A phenylalanine on one of the target's helices sat at the center of this binding site, with an arginine a turn away and a hydrophobic patch on a neighboring helix. The target was a DUF6922 domain-containing protein from Bacteroidota, and its partner was an 82-residue minibinder.

Target sequence: MNLGSDDILPLPGYAFWDINRENLDFSRDKGFIISRMFERGKFDDVLSVIVFYGKDETGNVLQNNKYLSRPGLFLAHTLLGLPLQDFKAYGTLKHN

Starting binder: SDEELYEEIKRLLRKVKEKYGIDLSEEEIEELAKEVIKEPKSDKKKIKDALAGLVNYDPSRGGIDEEDVKYFLKGIREFLER

Predicted structure:
Amino acid sequence: MNLGSDDILPLPGYAFWDINRENLDFSRDKGFIISRMFERGKFDDVLSVIVFYGKDETGNVLQNNKYLSRPGLFLAHTLLGLPLQDFKAYGTLKHN
Amino acid sequence: SDEELYEEIKRLLRKVKEKYGIDLSEEEIEELAKEVIKEPKSDKKKIKDALAGLVNYDPSRGGIDEEDVKYFLKGIREFLER
Repeated sequence: MNLGSDDILPLPGYAFWDINRENLDFSRDKGFIISRMFERGKFDDVLSVIVFYGKDETGNVLQNNKYLSRPGLFLAHTLLGLPLQDFKAYGTLKHN
Repeated sequence: SDEELYEEIKRLLRKVKEKYGIDLSEEEIEELAKEVIKEPKSDKKKIKDALAGLVNYDPSRGGIDEEDVKYFLKGIREFLER
């Protein structure tokens, strides 16, 4: 049985331990969910986010983050096929 | 150890190359693995985990495709050159 991306996006406890996941809205809180998954999620969680929201919207959120950790930026750059200079967070990491 | 990670990165790169039909020489694999192990612990772990994920990736799942994987390897090089 296949669950489509429109139906379910599991929100794992190891990535969302500090909040009540039942209160998250997949549309309203899209930016938070995408960002947290890229920072704290496993590879499969990151793929699930891309499948659920689409590459274009996932990329738009991450490009506009003022901060991403180096590992988070790595995943965004490589899995979404977006140049490093297109990420606001890249400028901050480059000077570190 | 870094020696163990170096060998594992090469192993994963070979599997990704074979699975996705990527034109990547053994010399390029060796050089890329050498550069990856020079990175901070969290970065090289994330790169290794991503490679392992691509080896086990089921294309029917969607989200990324063959061109994404080809760009992924180019992206590693660009990221390491920062």

All structures and binding effects here were computed, not measured, and may be mistaken.

In the starting model, the binder's third and fourth helices flanked that phenylalanine, Phe74, while the loop between them lay across the target's Leu47. Every change below was made to the binder, and each design was built on and compared with the running best, initially the starting sequence.

Ser42→Trp + Gly53→Trp + Tyr57→Ile was expected to reduce affinity sharply. Ser42 and Gly53, in helix 3, had only grazed the target's Pro71 and Phe43, respectively, while the loop's Tyr57 had rested on target Leu47. The variant could not be placed reliably, and this design alone could not apportion the loss.

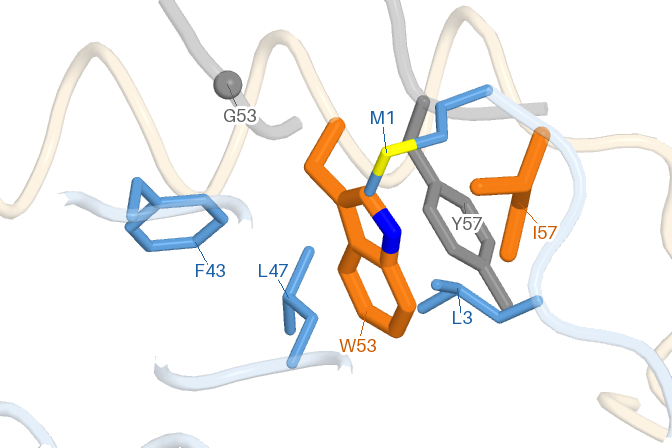
Gly53→Trp and Tyr57→Ile near target Phe43 and Leu47, with old side chains in gray, new ones in orange and target residues in blue. Dashes in these pictures mark polar contacts in a single prediction; some don't hold up in repeat predictions, and the text doesn't count them.

Ala50→Met, in helix 3, was predicted to reduce affinity. Alanine had sat against the target's Phe43, whereas methionine reached to target Leu75. The binder's Lys46 lost its own contact with that leucine, and its Tyr57 picked up Phe43. The longer side chain seemed to reshuffle the packing without improving it.

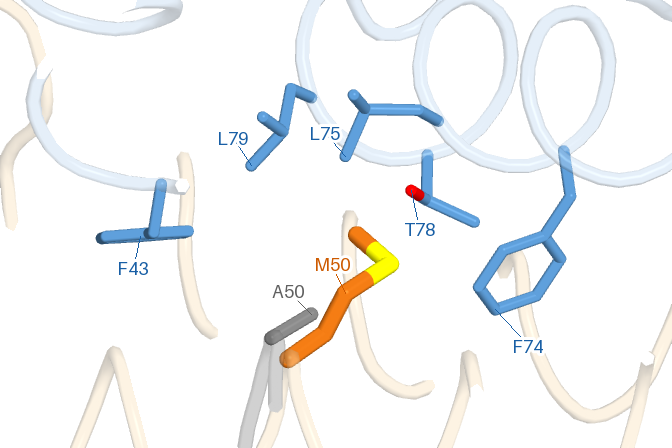
Ala50→Met among target Phe43, Phe74 and Leu75.

With Gly53→Trp alone, expected affinity fell steeply. Glycine had brushed the target's Phe43, and the tryptophan variant had no dependable bound arrangement. A plausible reading is that helix 3 passed too close to the target here to admit a large ring.

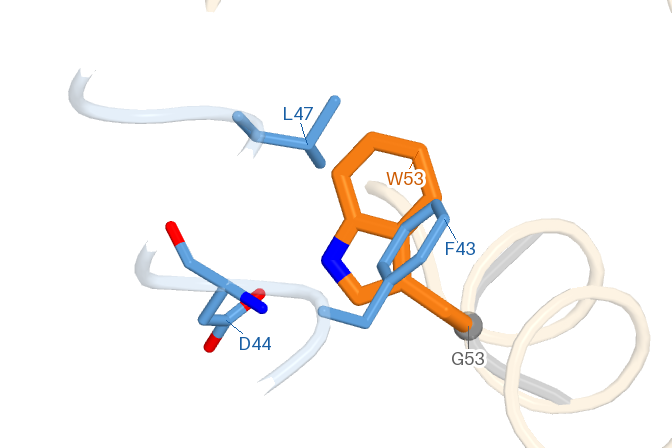
Gly53→Trp, overlaid on the earlier design's pose, beside target Phe43, Asp44 and Leu47.

Ala50→Leu + Leu54→Phe + Arg61→Lys was expected to reduce affinity. The first two changes enlarged side chains already touching the target's Phe43. The third replaced a loop arginine that had formed a salt bridge with target Asp44 and a hydrogen bond with target Ser48. Crowding was possible, but the new contacts were too uncertain to interpret.

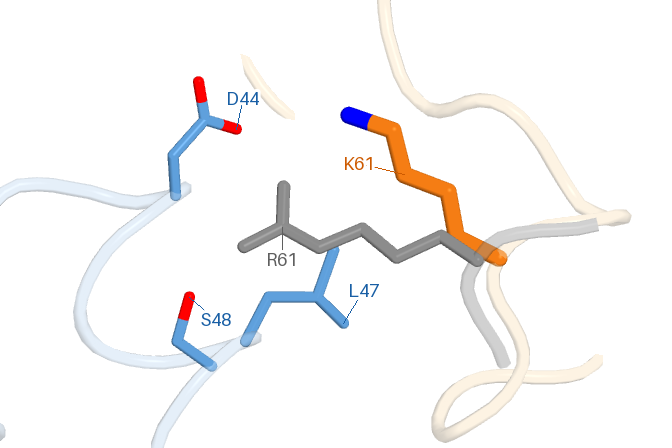
Arg61→Lys with target Asp44, Leu47 and Ser48.

In the same loop, Gly62→Ile lowered predicted affinity. The glycine had skimmed the target's Val51, and the variant's placement was unclear. Glycine allows backbone angles that branched isoleucine resists, so the change may have distorted the loop.

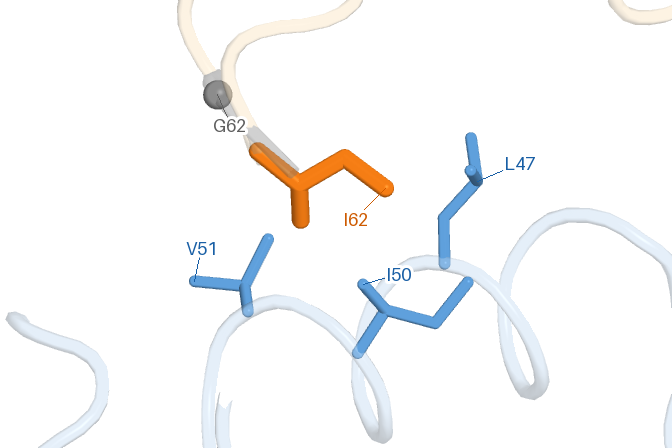
Gly62→Ile, superimposed on the earlier design's pose, near target Leu47, Ile50 and Val51.

Arg61→Ala was expected to leave affinity about the same. Alanine gave up the arginine's contacts with target Asp44, Leu47 and Ser48, and only just reached Val51. Those polar bonds may have earned little more than the cost of shedding water to form them. The running best kept its arginine.

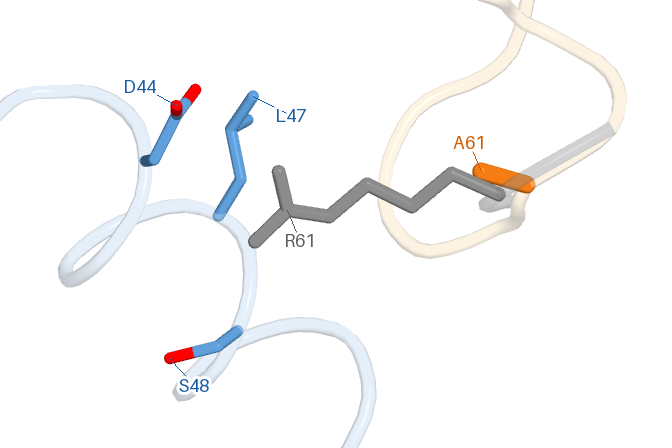
Arg61→Ala opposite target Asp44, Leu47 and Ser48.

For Asp43→Glu + Ala50→Leu + Tyr71→Phe, the prediction was a large reduction in affinity. Asp43 had paired with the target's Arg70, Ala50 had met its Phe43, and Tyr71 had lain against its His77 and Gly81. No trustworthy complex emerged, though the result fitted the other losses seen with a larger residue at binder position 50.

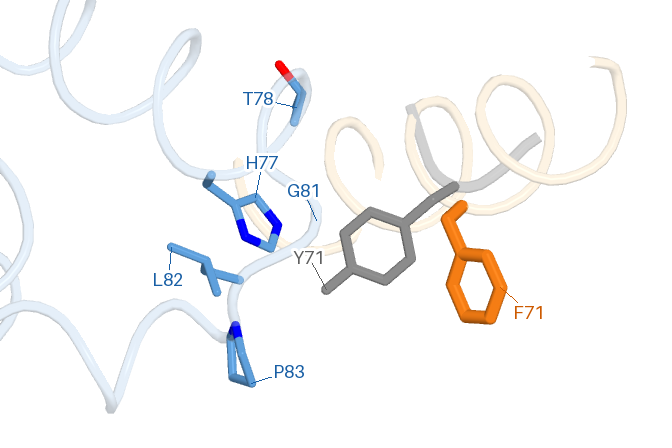
Tyr71→Phe, laid onto the earlier design's pose, near target His77, Thr78 and Gly81.

Asp49→Val + Phe72→Leu was also expected to reduce affinity greatly. Asp49 had hardly engaged the target's Phe43, but Phe72, in helix 4, had nestled against target Phe74, Thr78 and Leu79. Losing that ring was a candidate cause, although neither change was isolated and the variant could not be positioned with confidence.

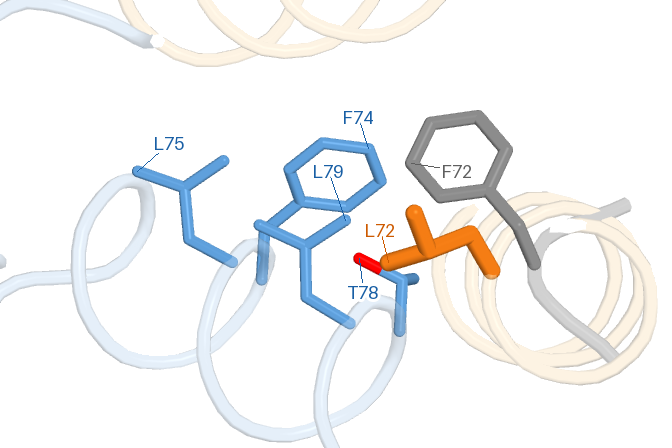
Phe72→Leu, overlaid on the earlier design's pose, with target Phe74, Thr78 and Leu79.

Glu78→Lys made no appreciable difference to expected affinity and was not kept. Both side chains made only glancing contact from helix 4 with the target's His77 and Leu84, which probably explained why reversing the charge mattered so little.

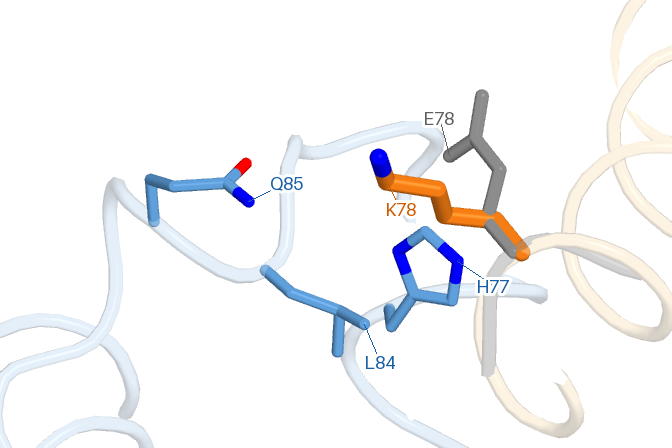
Glu78→Lys near target His77 and Leu84.

Gly53→Ile was predicted to reduce affinity severely. As with tryptophan, replacing the glycine next to the target's Phe43 left no reliable picture of the complex. Even a medium-sized branched side chain appeared to be too much for this spot.

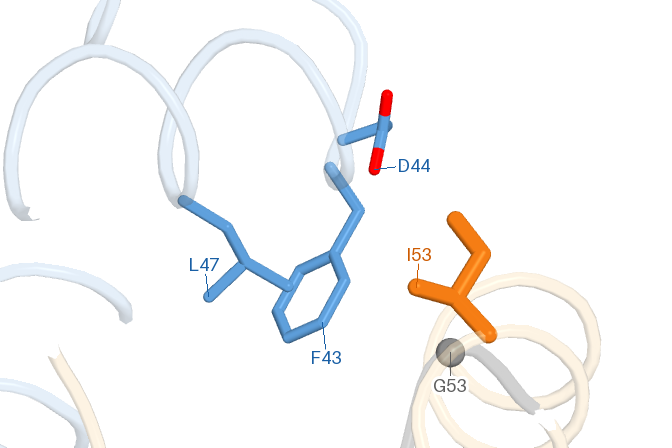
Gly53→Ile beside target Phe43, Asp44 and Leu47.

Gly63→Ile + Arg82→Asn was expected to enhance affinity, and the pair entered the running best. Where the loop glycine had scarcely reached the target, isoleucine settled onto its Leu47 and Val51. At the binder's tip, arginine had been close to the target's equally positive Arg70, whereas asparagine leaned on target Leu84 and Tyr90 and hydrogen-bonded to the latter. Added hydrophobic burial, relief of repulsion or both could have helped, even as the binder's Arg61 lost some contacts.

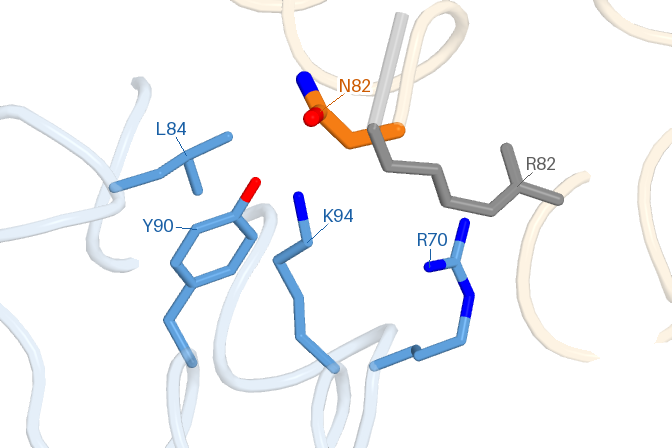
Arg82→Asn with target Arg70, Leu84 and Tyr90.

On that background, Lys46→Trp + Ile63→Phe + Asn82→Tyr cut predicted affinity sharply. Tryptophan traded the target's Leu75 for Arg70, phenylalanine kept target Val51 but lost Leu47, and tyrosine lost target Leu84 and the hydrogen bond to Tyr90. Packing by the binder's Ile64 and Phe72 also thinned, suggesting that the rings together fitted the surface poorly.

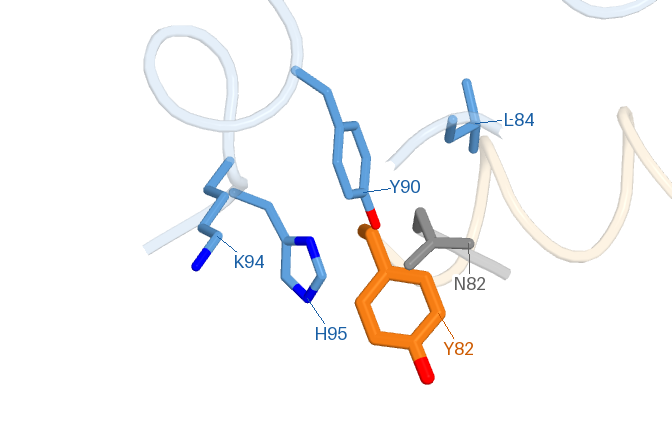
Asn82→Tyr near target Leu84, Tyr90 and Lys94.

Lys46→Trp + Phe72→Leu + Ile76→Met was expected to leave affinity essentially unchanged, so the running best stood. Leucine retained the phenylalanine's partners and added the target's Phe43, methionine stayed on target Phe74, and tryptophan let go of target Leu75. The salt bridge from binder Glu39 to target Arg70 also disappeared. Gains and losses may have canceled.

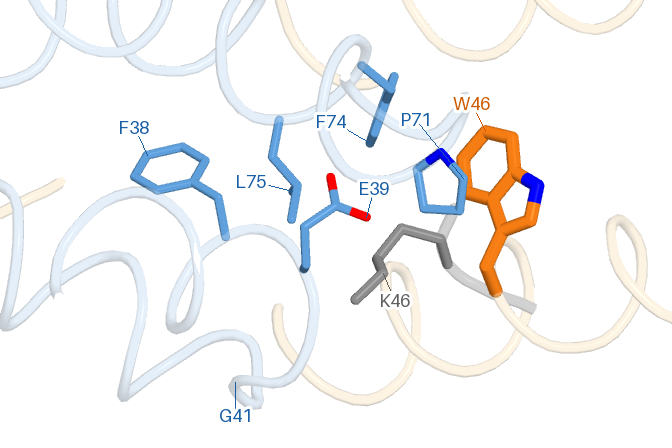
Lys46→Trp with target Pro71, Phe74 and Leu75.

Tyr71→Gln, in helix 4, was expected to enhance affinity greatly and was carried forward. Tyrosine had simply rested against the target's Gly81. Glutamine preserved that contact and added hydrogen bonds to the backbone of target Thr78 and Leu79. Carbonyls near the end of a helix often lack partners within it, so a flexible amide donor probably suited this spot better than a stiff ring.

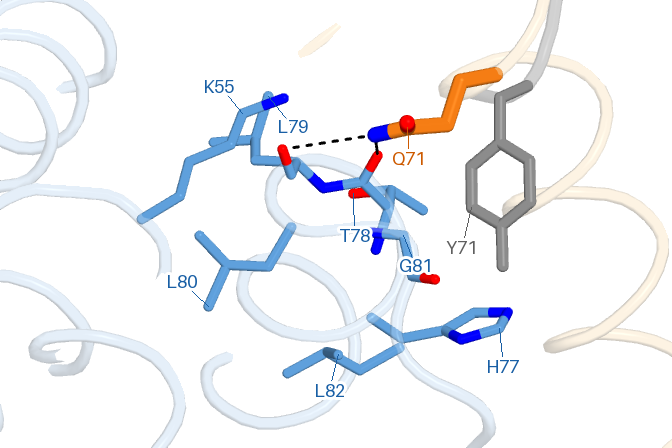
Tyr71→Gln beside target Thr78, Leu79 and Gly81.

Ser42→Phe + Phe72→Leu brought a steep drop in expected affinity. Phenylalanine at position 42 engaged the target's Pro71 no more than serine had. This time Leu72 met target Phe43 but abandoned Phe74, Thr78 and Leu79, and the binder's Gln71 lost its bond to Leu79. Since an earlier combination had tolerated this leucine, its effect seemed to depend on its neighbors.

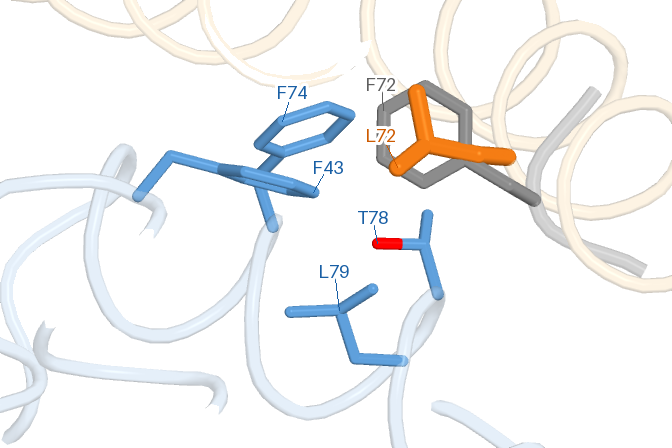
Phe72→Leu among target Phe43, Phe74, Thr78 and Leu79.

Ser42→Glu + Lys46→Ala + Phe79→Tyr was predicted to enhance affinity, and all three changes joined the running best. Glutamate lay against the target's oppositely charged Arg70, although binder Glu39 lost its salt bridge there. Alanine still touched target Pro71 and Phe74. Tyrosine left Arg70, held on to Phe74, gained target His77 and Leu84, and made a backbone hydrogen bond with target Lys94. The credit could not be divided among them.

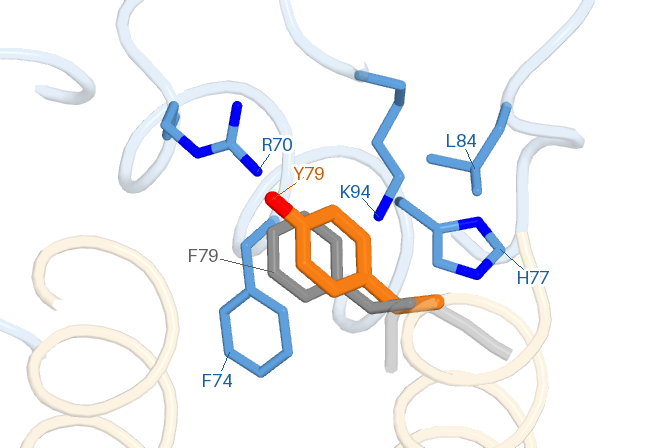
Phe79→Tyr with target Arg70, Phe74, His77, Leu84 and Lys94.

Arg61→Val + Phe72→Ala + Tyr79→Phe was expected to reduce affinity heavily. Valine could not maintain the polar bonds to the target's Asp44 and Ser48, alanine barely reached target Thr78, and phenylalanine reverted to contacting target Arg70 and Phe74. Because removing Arg61 had been neutral earlier, the helix 4 changes were the likelier causes.

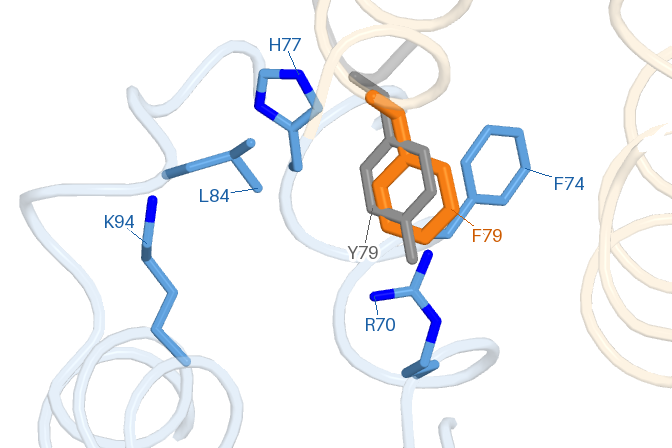
Tyr79→Phe near target Arg70, Phe74, His77 and Leu84.

The best design overall carried Ser42→Glu + Lys46→Ala + Gly63→Ile + Tyr71→Gln + Phe79→Tyr + Arg82→Asn, and its expected affinity was far above that of the start.

Final binder: SDEELYEEIKRLLRKVKEKYGIDLSEEEIEELAKEVIKEPKEDKKAIKDALAGLVNYDPSRGIIDEEDVKQFLKGIREYLEN

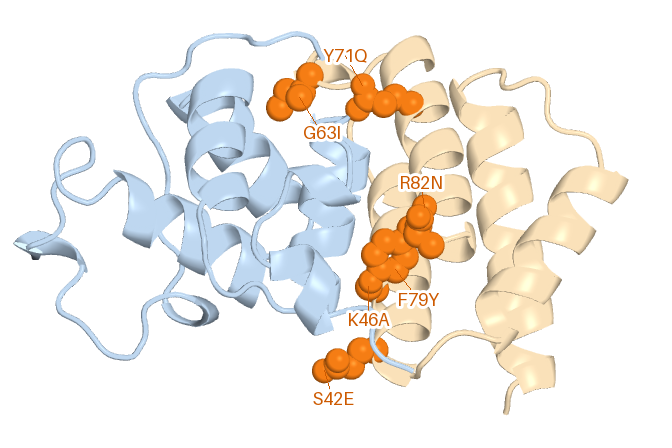
The whole final complex, with the target in pale blue, the binder in pale orange and side chains that differ from the start as orange spheres.

Taken together, the predictions favored a binder that surrounded the target's Phe74 with nonpolar surface, supplied by Ile47, Phe72, Ile76 and the ring of Tyr79. The binder's Leu54, Tyr57, Ile63 and Ile64 covered the neighboring patch of target Phe43, Leu47 and Val51. The clearest single preference was glutamine at binder position 71, donating hydrogen bonds to the target's backbone. Near target Arg70, the favored combinations had acidic residues at binder positions 42 and 43 and shed the positive charges at 46 and 82, while binder positions 61 and 78 each tolerated a drastic substitution.

The predictions argued against bulky replacements for the binder's Ala50 and Gly53, and against isoleucine in place of its Gly62. Shrinking its Phe72 looked risky too, although that was only tried alongside other changes.